Mutations in a nanobody directed at a phage protein from Lactobacillaceae

A helical glutamate, met by a tyrosine, an asparagine and a phenylalanine of the starting nanobody, is the most distinctive residue of this site on a phage protein from Lactobacillaceae. Around it lie other acidic side chains, a loop and partly hydrophobic strands. All structures and binding outcomes described here are computed predictions, not experimental measurements.

Target sequence: MNNETATAMLNDETERVAIKDALRESALGYGDKLETPAAIDVIRDHENNLMDVYAQRQGDNYRVGFKTSTGYNWLTTVGRSELTKEASHEN

Starting nanobody (VHH): EVQLVESGGGLVQPGGSLRLSCVGSGRRFRFMYVGWYRQAPGQEPEFLARINQFGDAEYADSVKGRFTISRDLAKSTVYLQMDYLKPEDTAVYYCNADWPYRGEEAWGQGTQVTVSS

Co-folded model of the target and the binder:
């Protein structure tokens, strides 16, 4: 699976919401959650294979990707500002 | 589909302890909020405790200090340690798993806890 396809999977509207929710949960309480990479979700690829979604905190950002045989393929980023307050919309 | 199996209920004397287990099936279980509720006859279900995927727990005031929730990701299991049990803790105890953003929720069938002399 190429990076364009993998990035599109992580940018799917439903998956992006789930990623942000999991990252908000990592901010509850105290401690260094996600300092090392950990799985935060599981999705299906276009061939119906299950793939764990990994995240790791990097300063004010979280990098998100998939595990590979040699490490991780980091494909997208979520900033902490995206987690603390929604954009200035009101319903 | 996530399925939940509770165990560990039984008869215990006041002041005693029990450890309930909730074994979850499926790869999605580890990412869900998992909690415990109880229901006595004629009552609405009462929230007791829940734990998120990162191990952060929250408790109802009625059980804080006596009950402890924990999880073992390797065993796909969530535990409720119940200490200093009282007759008023008598109820059916239910495990719940919830993933609001995906609309997925599961309940166990319940395990009876009876605290009596």
């Amino acid at each position: 699976m190429n990076n364009e396809t993998a990035t599109a999977m992580l940018n799917d509207e439903t998956e992006r919401v789930a990623i942000k929710d999991a990252l908000r949960e990592s901010a509850l309480g105290y401690g260094d959650k996600l300092e090392t990479p950990a799985a935060i979700d599981v999705i299906r690829d276009h061939e119906n294979n299950l793939m764990d979604v990994y995240a790791q905190r990097q300063g004010d950002n979280y990098r998100v990707g998939f595990k590979t045989s040699t490490g991780y393929n980091w494909l997208t980023t979520v900033g902490r500002s995206e987690l603390t307050k929604e954009a200035s919309h009101e319903n | 589909e996530v399925q939940l199996v509770e165990s560990g209920g039984g008869l215990v004397q006041p002041g005693g302890s029990l450890r309930l287990s909730c074994v979850g099936s499926g790869r999605r279980f580890r990412f869900m909020y998992v909690g415990w509720y109880r229901q006595a006859p004629g009552q609405e279900p009462e929230f007791l405790a829940r734990i998120n995927q990162f191990g952060d727990a929250e408790y109802a005031d009625s059980v804080k200090g006596r009950f402890t929730i924990s999880r073992d990701l390797a065993k796909s299991t969530v535990y409720l340690q119940m200490d200093y049990l009282k007759p008023e803790d008598t109820a059916v105890y239910y495990c719940n798993a919830d993933w609001p953003y995906r609309g997925e929720e599961a309940w166990g069938q319940g395990t009876q806890v009876t605290v009596s002399s």

Residues are numbered sequentially along each chain, not by an antibody scheme. Each round mutates the incumbent, meaning the best binder so far, and is judged against it.

Round 1 makes Arg27Tyr and Tyr33Asp in CDR1. Arg27 lies against target Val42 and Leu50 and forms a salt bridge with Asp52, while Tyr33 hydrogen-bonds to the helical glutamate, Glu25. Computed binding goes up, and both mutations are kept. Tyr27 retains the hydrophobic contacts, whereas Asp33 puts a negative charge beside Glu25. The aromatic ring may suit the strand surface well enough to outweigh that repulsion, though neither mutation is tested alone.

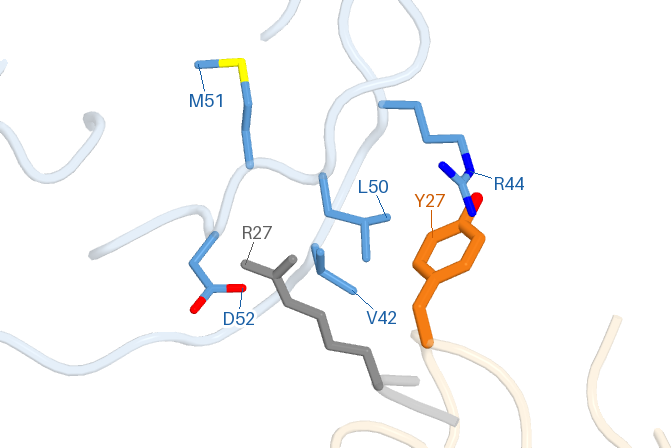
Arg27Tyr, with the old side chain in gray, the new in orange, and target residues including Val42, Leu50 and Asp52 in blue. The close-ups each come from a single predicted structure, whose polar contacts are dashed; the discussion ignores those that don't recur across predictions.

Round 2 combines Arg28Ile in CDR1 with Tyr101His in CDR3. Arg28 hydrogen-bonds to the backbone of target Val42, and Tyr101 rests on target Val17 and Asp21. Computed binding is essentially unchanged, so the incumbent stays. Ile28 only grazes Val42, while His101 keeps the helix contacts and hydrogen-bonds to Asp21, perhaps offsetting the lost bond.

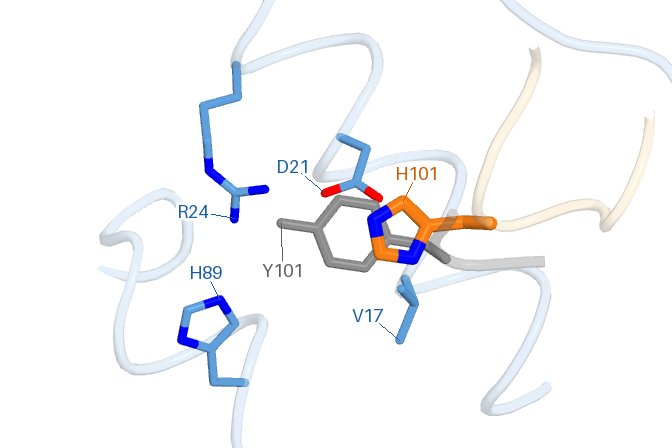
Tyr101His with target Val17, Asp21 and Arg24.

Round 3 introduces Asp33Lys and, in CDR3, Pro100Arg. Asp33 sits near the like charge of target Glu25, and Pro100 has no lasting contact with the target. The pair is predicted to strengthen binding and is carried forward. Binder Lys33 forms salt bridges with target Asp21 and Glu25, and binder Asn52 regains a hydrogen bond to Glu25. Since Arg100 also stays off the target, the charge reversal facing the acidic helix is the likelier cause.

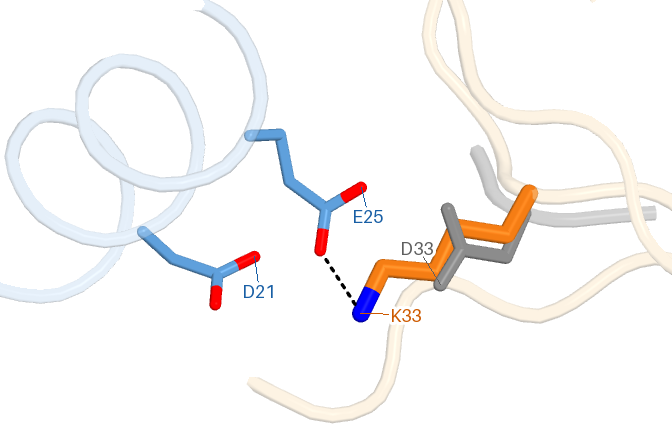
Asp33Lys with target Asp21 and Glu25.

In round 4 the mutations are Phe31Tyr in CDR1 and Arg102Leu in CDR3. Phe31 covers the target strand from Ala39 to Val42, and Arg102 pairs with target Glu15 and Asp41. Computed binding holds about level, and neither is adopted. Tyr31 covers the same stretch, while Leu102 trades the salt bridges for contact with target Thr14 and Ala18, which may compensate.

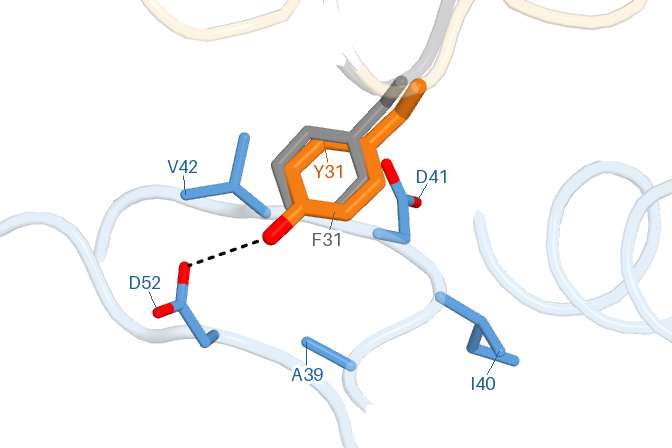
Phe31Tyr with target Ala39 through Val42.

Round 5 pairs the reversion Tyr27Arg with Gln53Asn in CDR2. Tyr27 rests on target Val42 and Leu50, and Gln53 touches target Ile40 and hydrogen-bonds to its backbone. Computed binding goes down sharply, and the incumbent stands. Arg27 recovers its salt bridge to target Asp52, but Asn53, a methylene shorter, no longer holds Ile40, and binder Lys33 parts from target Asp21. Both the missing ring and the shorter reach may contribute.

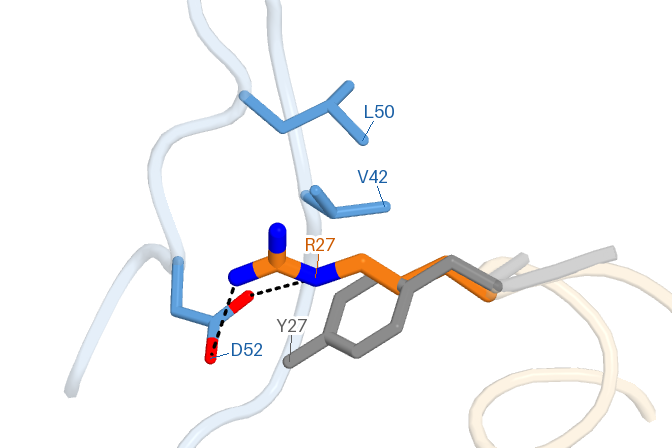
Tyr27Arg with target Val42, Leu50 and Asp52.

Round 6 tests Phe31Ile alone, replacing the ring that spans target Ala39 to Val42. The mutation is predicted to weaken binding and is dropped. Ile31 misses target Ile40, binder Gln53 loses its backbone bond there, and binder Lys33 loses Asp21, although some packing is gained elsewhere. A branched side chain probably covers this strand less fully than a flat ring.

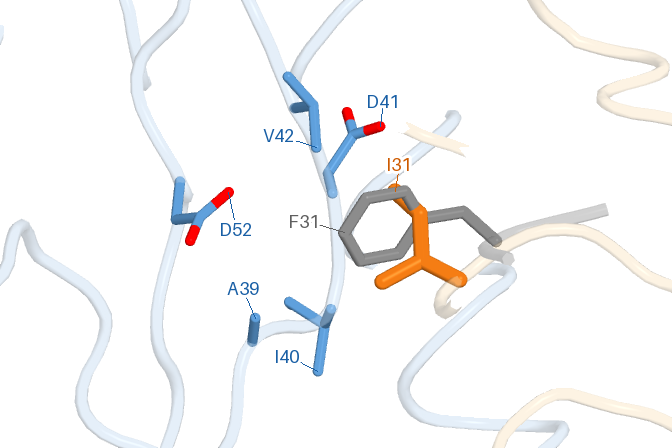
Phe31Ile with target Ala39 through Val42.

Round 7 joins Tyr27Arg to Tyr101Leu. The outgoing tyrosines contact target Val42 and Leu50, and target Val17 and Asp21, respectively. Computed binding goes down by a wide margin, and the variant is set aside. The nanobody shifts, Arg27 reaches target Asp52 but leaves Val42, and binder Lys33 loosens its hold on the helix. Leu101 keeps its predecessor's contacts, so suspicion falls on Arg27, which round 5 shares.

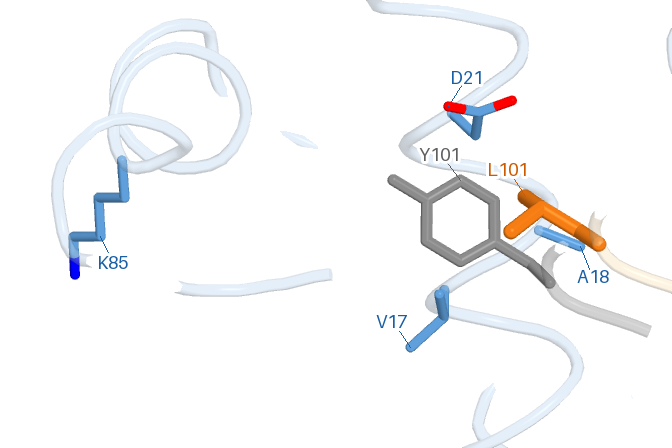
Tyr101Leu with target Val17, Ala18 and Asp21.

Round 8 makes Phe31Met and, in CDR2, Phe54Trp. Phe31 lies along the target strand, and Phe54 sits among target Glu25, Ser26, Lys33 and Ile40. Together they are predicted to weaken binding, so both phenylalanines remain. Trp54 adds contact with target Leu34, but Met31 misses Ile40, the backbone bond from binder Gln53 moves to Ala39, and binder Asn52 loses its bond to Glu25. The resemblance to round 6 suggests a need for a ring at position 31, though tryptophan's bulk may also matter.

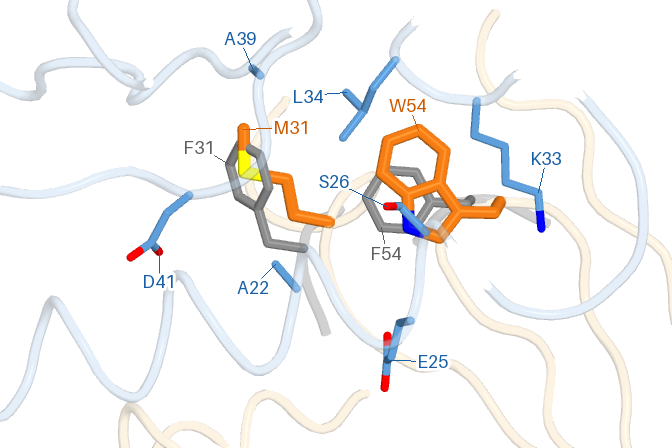
Phe54Trp and Phe31Met with target Glu25, Lys33, Leu34, Ala39 and Asp41.

Round 9 changes the same phenylalanines, which both touch target Ile40, through Phe31Tyr and Phe54Leu. Computed binding goes down steeply, and the incumbent is retained. The variant cannot be placed reliably on the target, so its contacts are unknown. Because Tyr31 is tolerated in round 4, the smaller, nonaromatic Leu54 is the more probable cause.

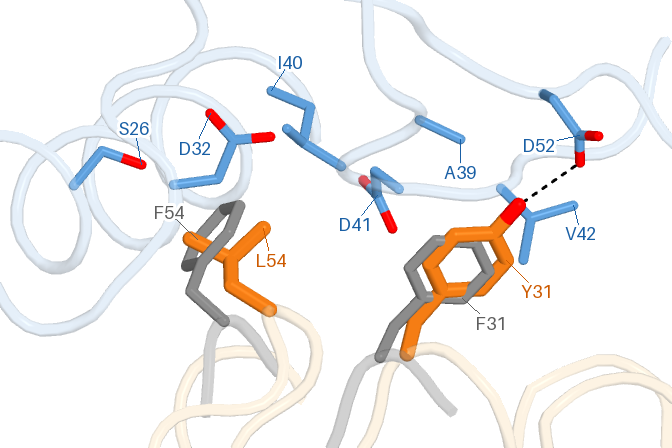
Phe31Tyr and Phe54Leu with target Ser26 and Ala39 through Val42.

Round 10 brings Tyr27Gly and Arg30Lys into CDR1. Tyr27 leans on target Val42 and Leu50, whereas Arg30 has no persistent partner. Computed binding goes down, and neither is kept. Gly27 loses the packing, Lys30 forms a salt bridge with target Asp52, binder Arg28 approaches the like charge of target Arg44, and binder Lys33 loses Asp21. The new charge pair apparently cannot replace the hydrophobic contact.

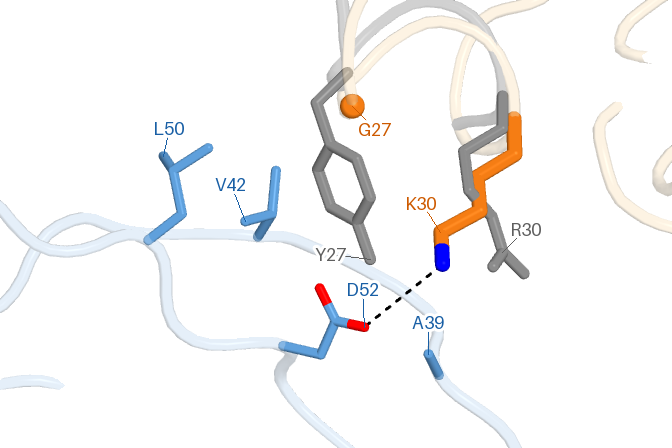
Tyr27Gly and Arg30Lys with target Val42, Leu50 and Asp52.

In round 11, Phe31Pro and Tyr101Ile replace the rings lying on target Ala39 to Val42 and on target Val17 and Asp21. The pair is predicted to weaken binding greatly and is discarded. No dependable bound arrangement emerges. Proline removes the ring and constrains the CDR1 backbone, a plausible explanation, although a contribution from Ile101 cannot be excluded.

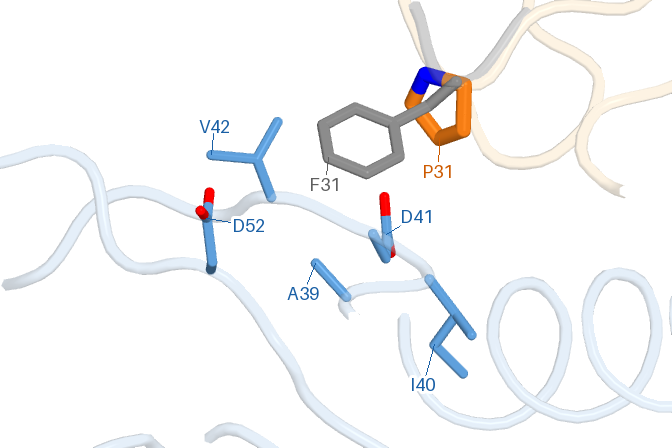
Phe31Pro, overlaid on the earlier design's pose, with target Ala39 through Val42.

Round 12 alters CDR3 with Tyr101Phe and Arg102Ser. Tyr101 contacts target Val17 and Asp21, and Arg102 bridges target Glu15 and Asp41. Computed binding scarcely moves, and the incumbent stays. Phe101 touches only Val17, Ser102 finds no stable partner, and binder Lys33 loses Asp21. The contacts do not explain why this costs so little, but these salt bridges appear dispensable.

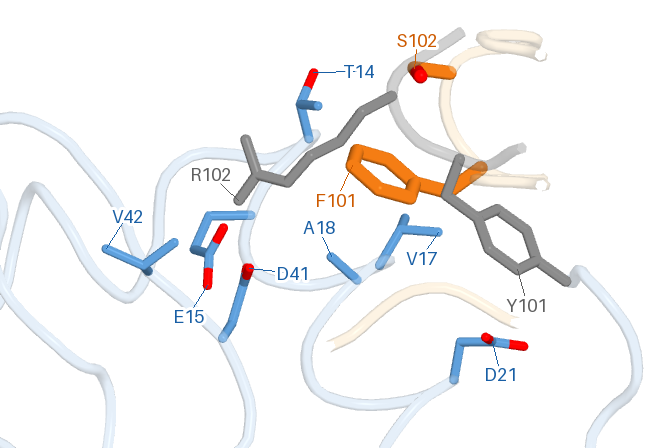
Tyr101Phe and Arg102Ser with target Glu15, Val17, Asp21 and Asp41.

Round 13 combines Tyr27Trp with Asp56Glu in CDR2. Tyr27 covers target Val42 and Leu50, while Asp56 touches target Leu28 and pairs with target Lys33. Computed binding goes down markedly, and both are rejected. The modelled complex is too uncertain to interpret. Each mutation enlarges a side chain while broadly preserving its chemistry, so crowding at either position is possible.

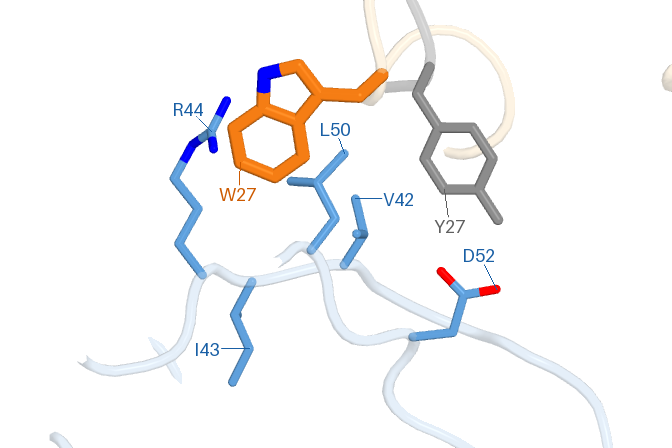
Tyr27Trp with target Val42, Arg44, Leu50 and Asp52.

Round 14 tries Tyr27Leu, over target Val42 and Leu50, with Asn52Gln in CDR2, where the asparagine touches and hydrogen-bonds to target Glu25. These mutations are predicted to weaken binding severely and are not retained. Leu27 preserves the hydrophobic contacts, but Gln52 merely brushes Glu25, and binder Lys33 no longer lies against it. The longer amide probably disturbs the fit around the glutamate, though leucine may also be a poor substitute for tyrosine.

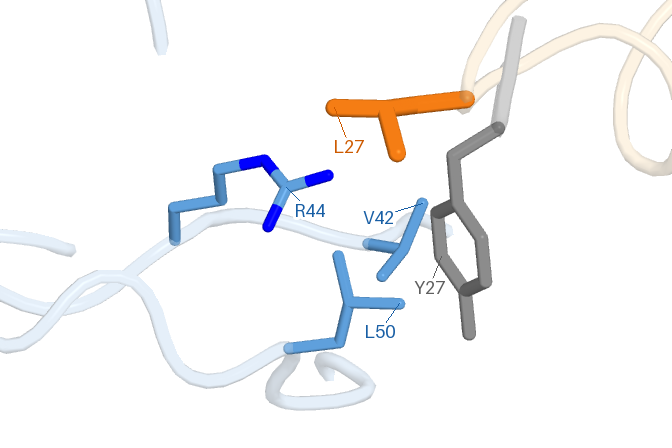
Tyr27Leu, with the old binder overlaid on the new pose, beside target Val42, Arg44 and Leu50.

Round 15 makes Phe31Ser and Arg102Ser, replacing the ring on target Ala39 to Val42 and the partner of target Glu15 and Asp41. Computed binding goes down a long way, leaving the incumbent in place. The prediction settles on no trustworthy pose. Ser102 is tolerated in round 12, which points to the loss of Phe31.

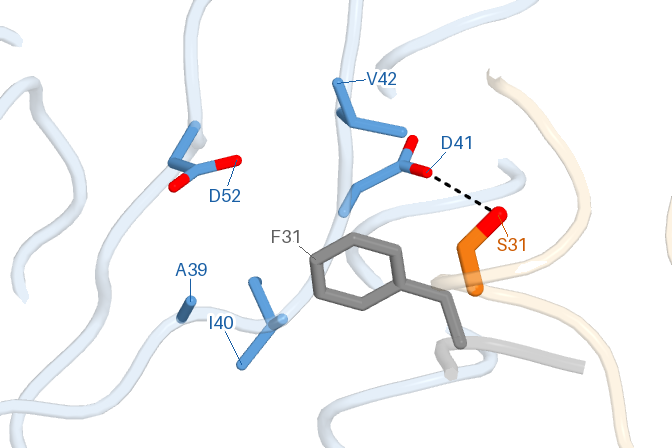
Phe31Ser with target Ala39 through Val42.

Round 16 tests Asp56Thr alone. The aspartate rests against target Leu28 and forms a salt bridge with target Lys33. Computed binding goes up, and the variant becomes the incumbent. Thr56 gives up the salt bridge, stays against Leu28 and hydrogen-bonds to its backbone. Binder Asn52 gains a bond to the backbone of target Glu25, and binder Phe54 reaches target Ala22. A small, neutral hydroxyl side chain seems to let CDR2 sit more closely.

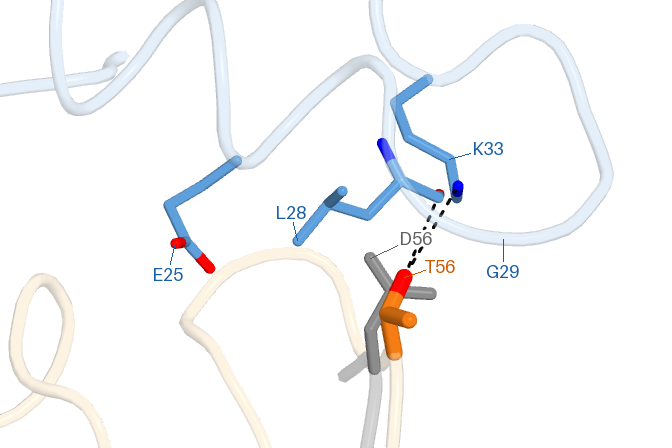
Asp56Thr with target Glu25, Leu28, Gly29 and Lys33.

Round 17 introduces Arg28Ser and Lys33Asp. Binder Arg28 now only skims target Val42, and binder Lys33 forms a salt bridge with target Glu25. The pair is predicted to weaken binding substantially and is dropped. No reliable placement is found. Renewed repulsion from Glu25 would agree with round 3, but the round 1 design accommodates Asp33, so Ser28 or the changed background may add to the loss.

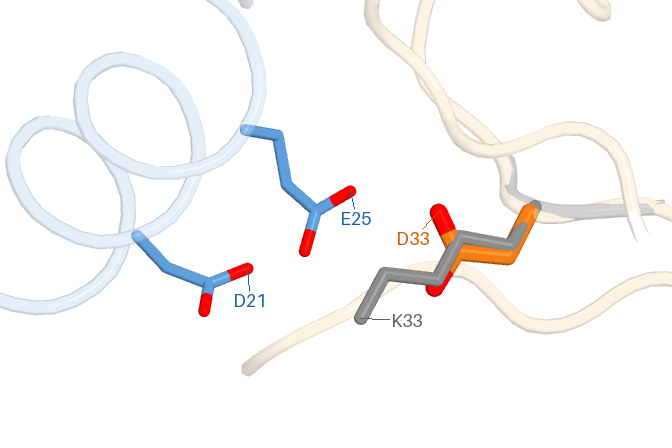
Lys33Asp, overlaid on the earlier design's pose, with target Asp21 and Glu25.

Round 18 combines Tyr101Leu and Arg102Lys. In this incumbent Tyr101 touches target Ala18 and Asp21, and Arg102 pairs with target Glu15 and Asp41. Computed binding goes up, and both are kept. Leu101 lies on target Val17 and Asp21, while Lys102 preserves the salt bridges and adds a hydrogen bond to the backbone of target Val42. Either that bond or the aliphatic packing could account for the gain.

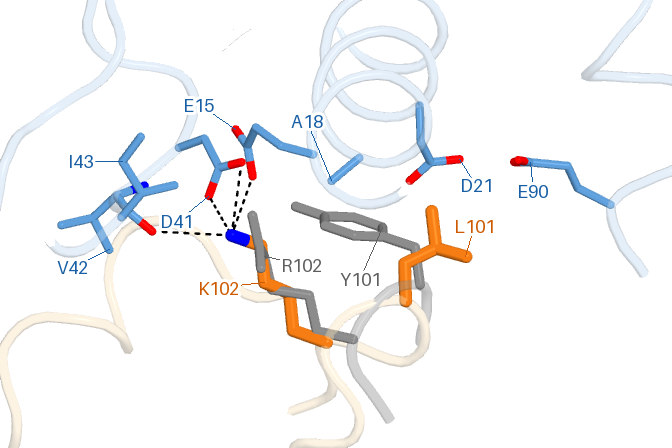
Arg102Lys and Tyr101Leu with target Glu15, Asp21, Asp41 and Val42.

The round 18 design is the best overall, with predicted binding far stronger than at the start and a confidently modelled interface. It carries Arg27Tyr, Tyr33Lys, Asp56Thr, Pro100Arg, Tyr101Leu and Arg102Lys.

Final nanobody: EVQLVESGGGLVQPGGSLRLSCVGSGYRFRFMKVGWYRQAPGQEPEFLARINQFGTAEYADSVKGRFTISRDLAKSTVYLQMDYLKPEDTAVYYCNADWRLKGEEAWGQGTQVTVSS

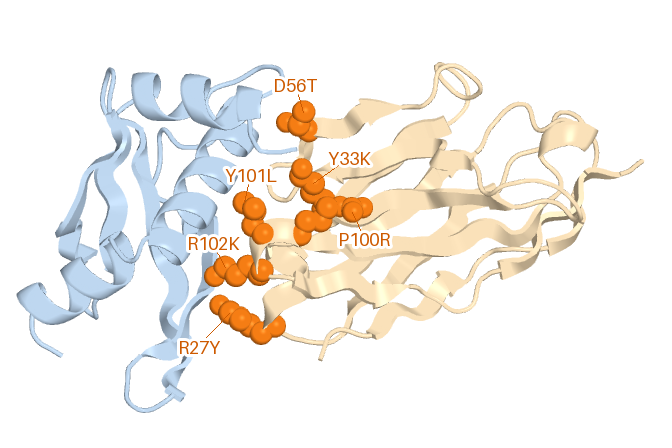
The final complex, with the target in pale blue, the binder in pale orange and side chains that differ from the start as orange spheres.

Against the target's strands, the predictions favor aromatic rings at binder positions 27 and 31. Tyr27 ends up lying on target Val42 and hydrogen-bonding to Asp52, and every variant replacing it fares worse, though always with a second mutation. Position 31 prefers phenylalanine, or apparently tyrosine, to span target Ala39 to Val42. Against the acidic helix, they favor a positive Lys33 and the short amide of Asn52 around target Glu25, with Phe54 packed alongside. Hydrogen bonds to the target backbone recur, from Gln53 to Ile40, Thr56 to Leu28 and Lys102 to Val42. Binder positions 101 and 102 are more permissive, with leucine and lysine the best pair tried.

The predictions disfavor a nonaromatic residue at binder position 31 and an acid at 33. Less certainly, since the evidence comes from paired mutations, they also disfavor arginine at 27, a longer side chain at 52 or 56, a shorter one at 53 and leucine at 54. Salt bridges alone are a poor guide here, as computed binding goes up in rounds that surrender them at positions 27 and 56.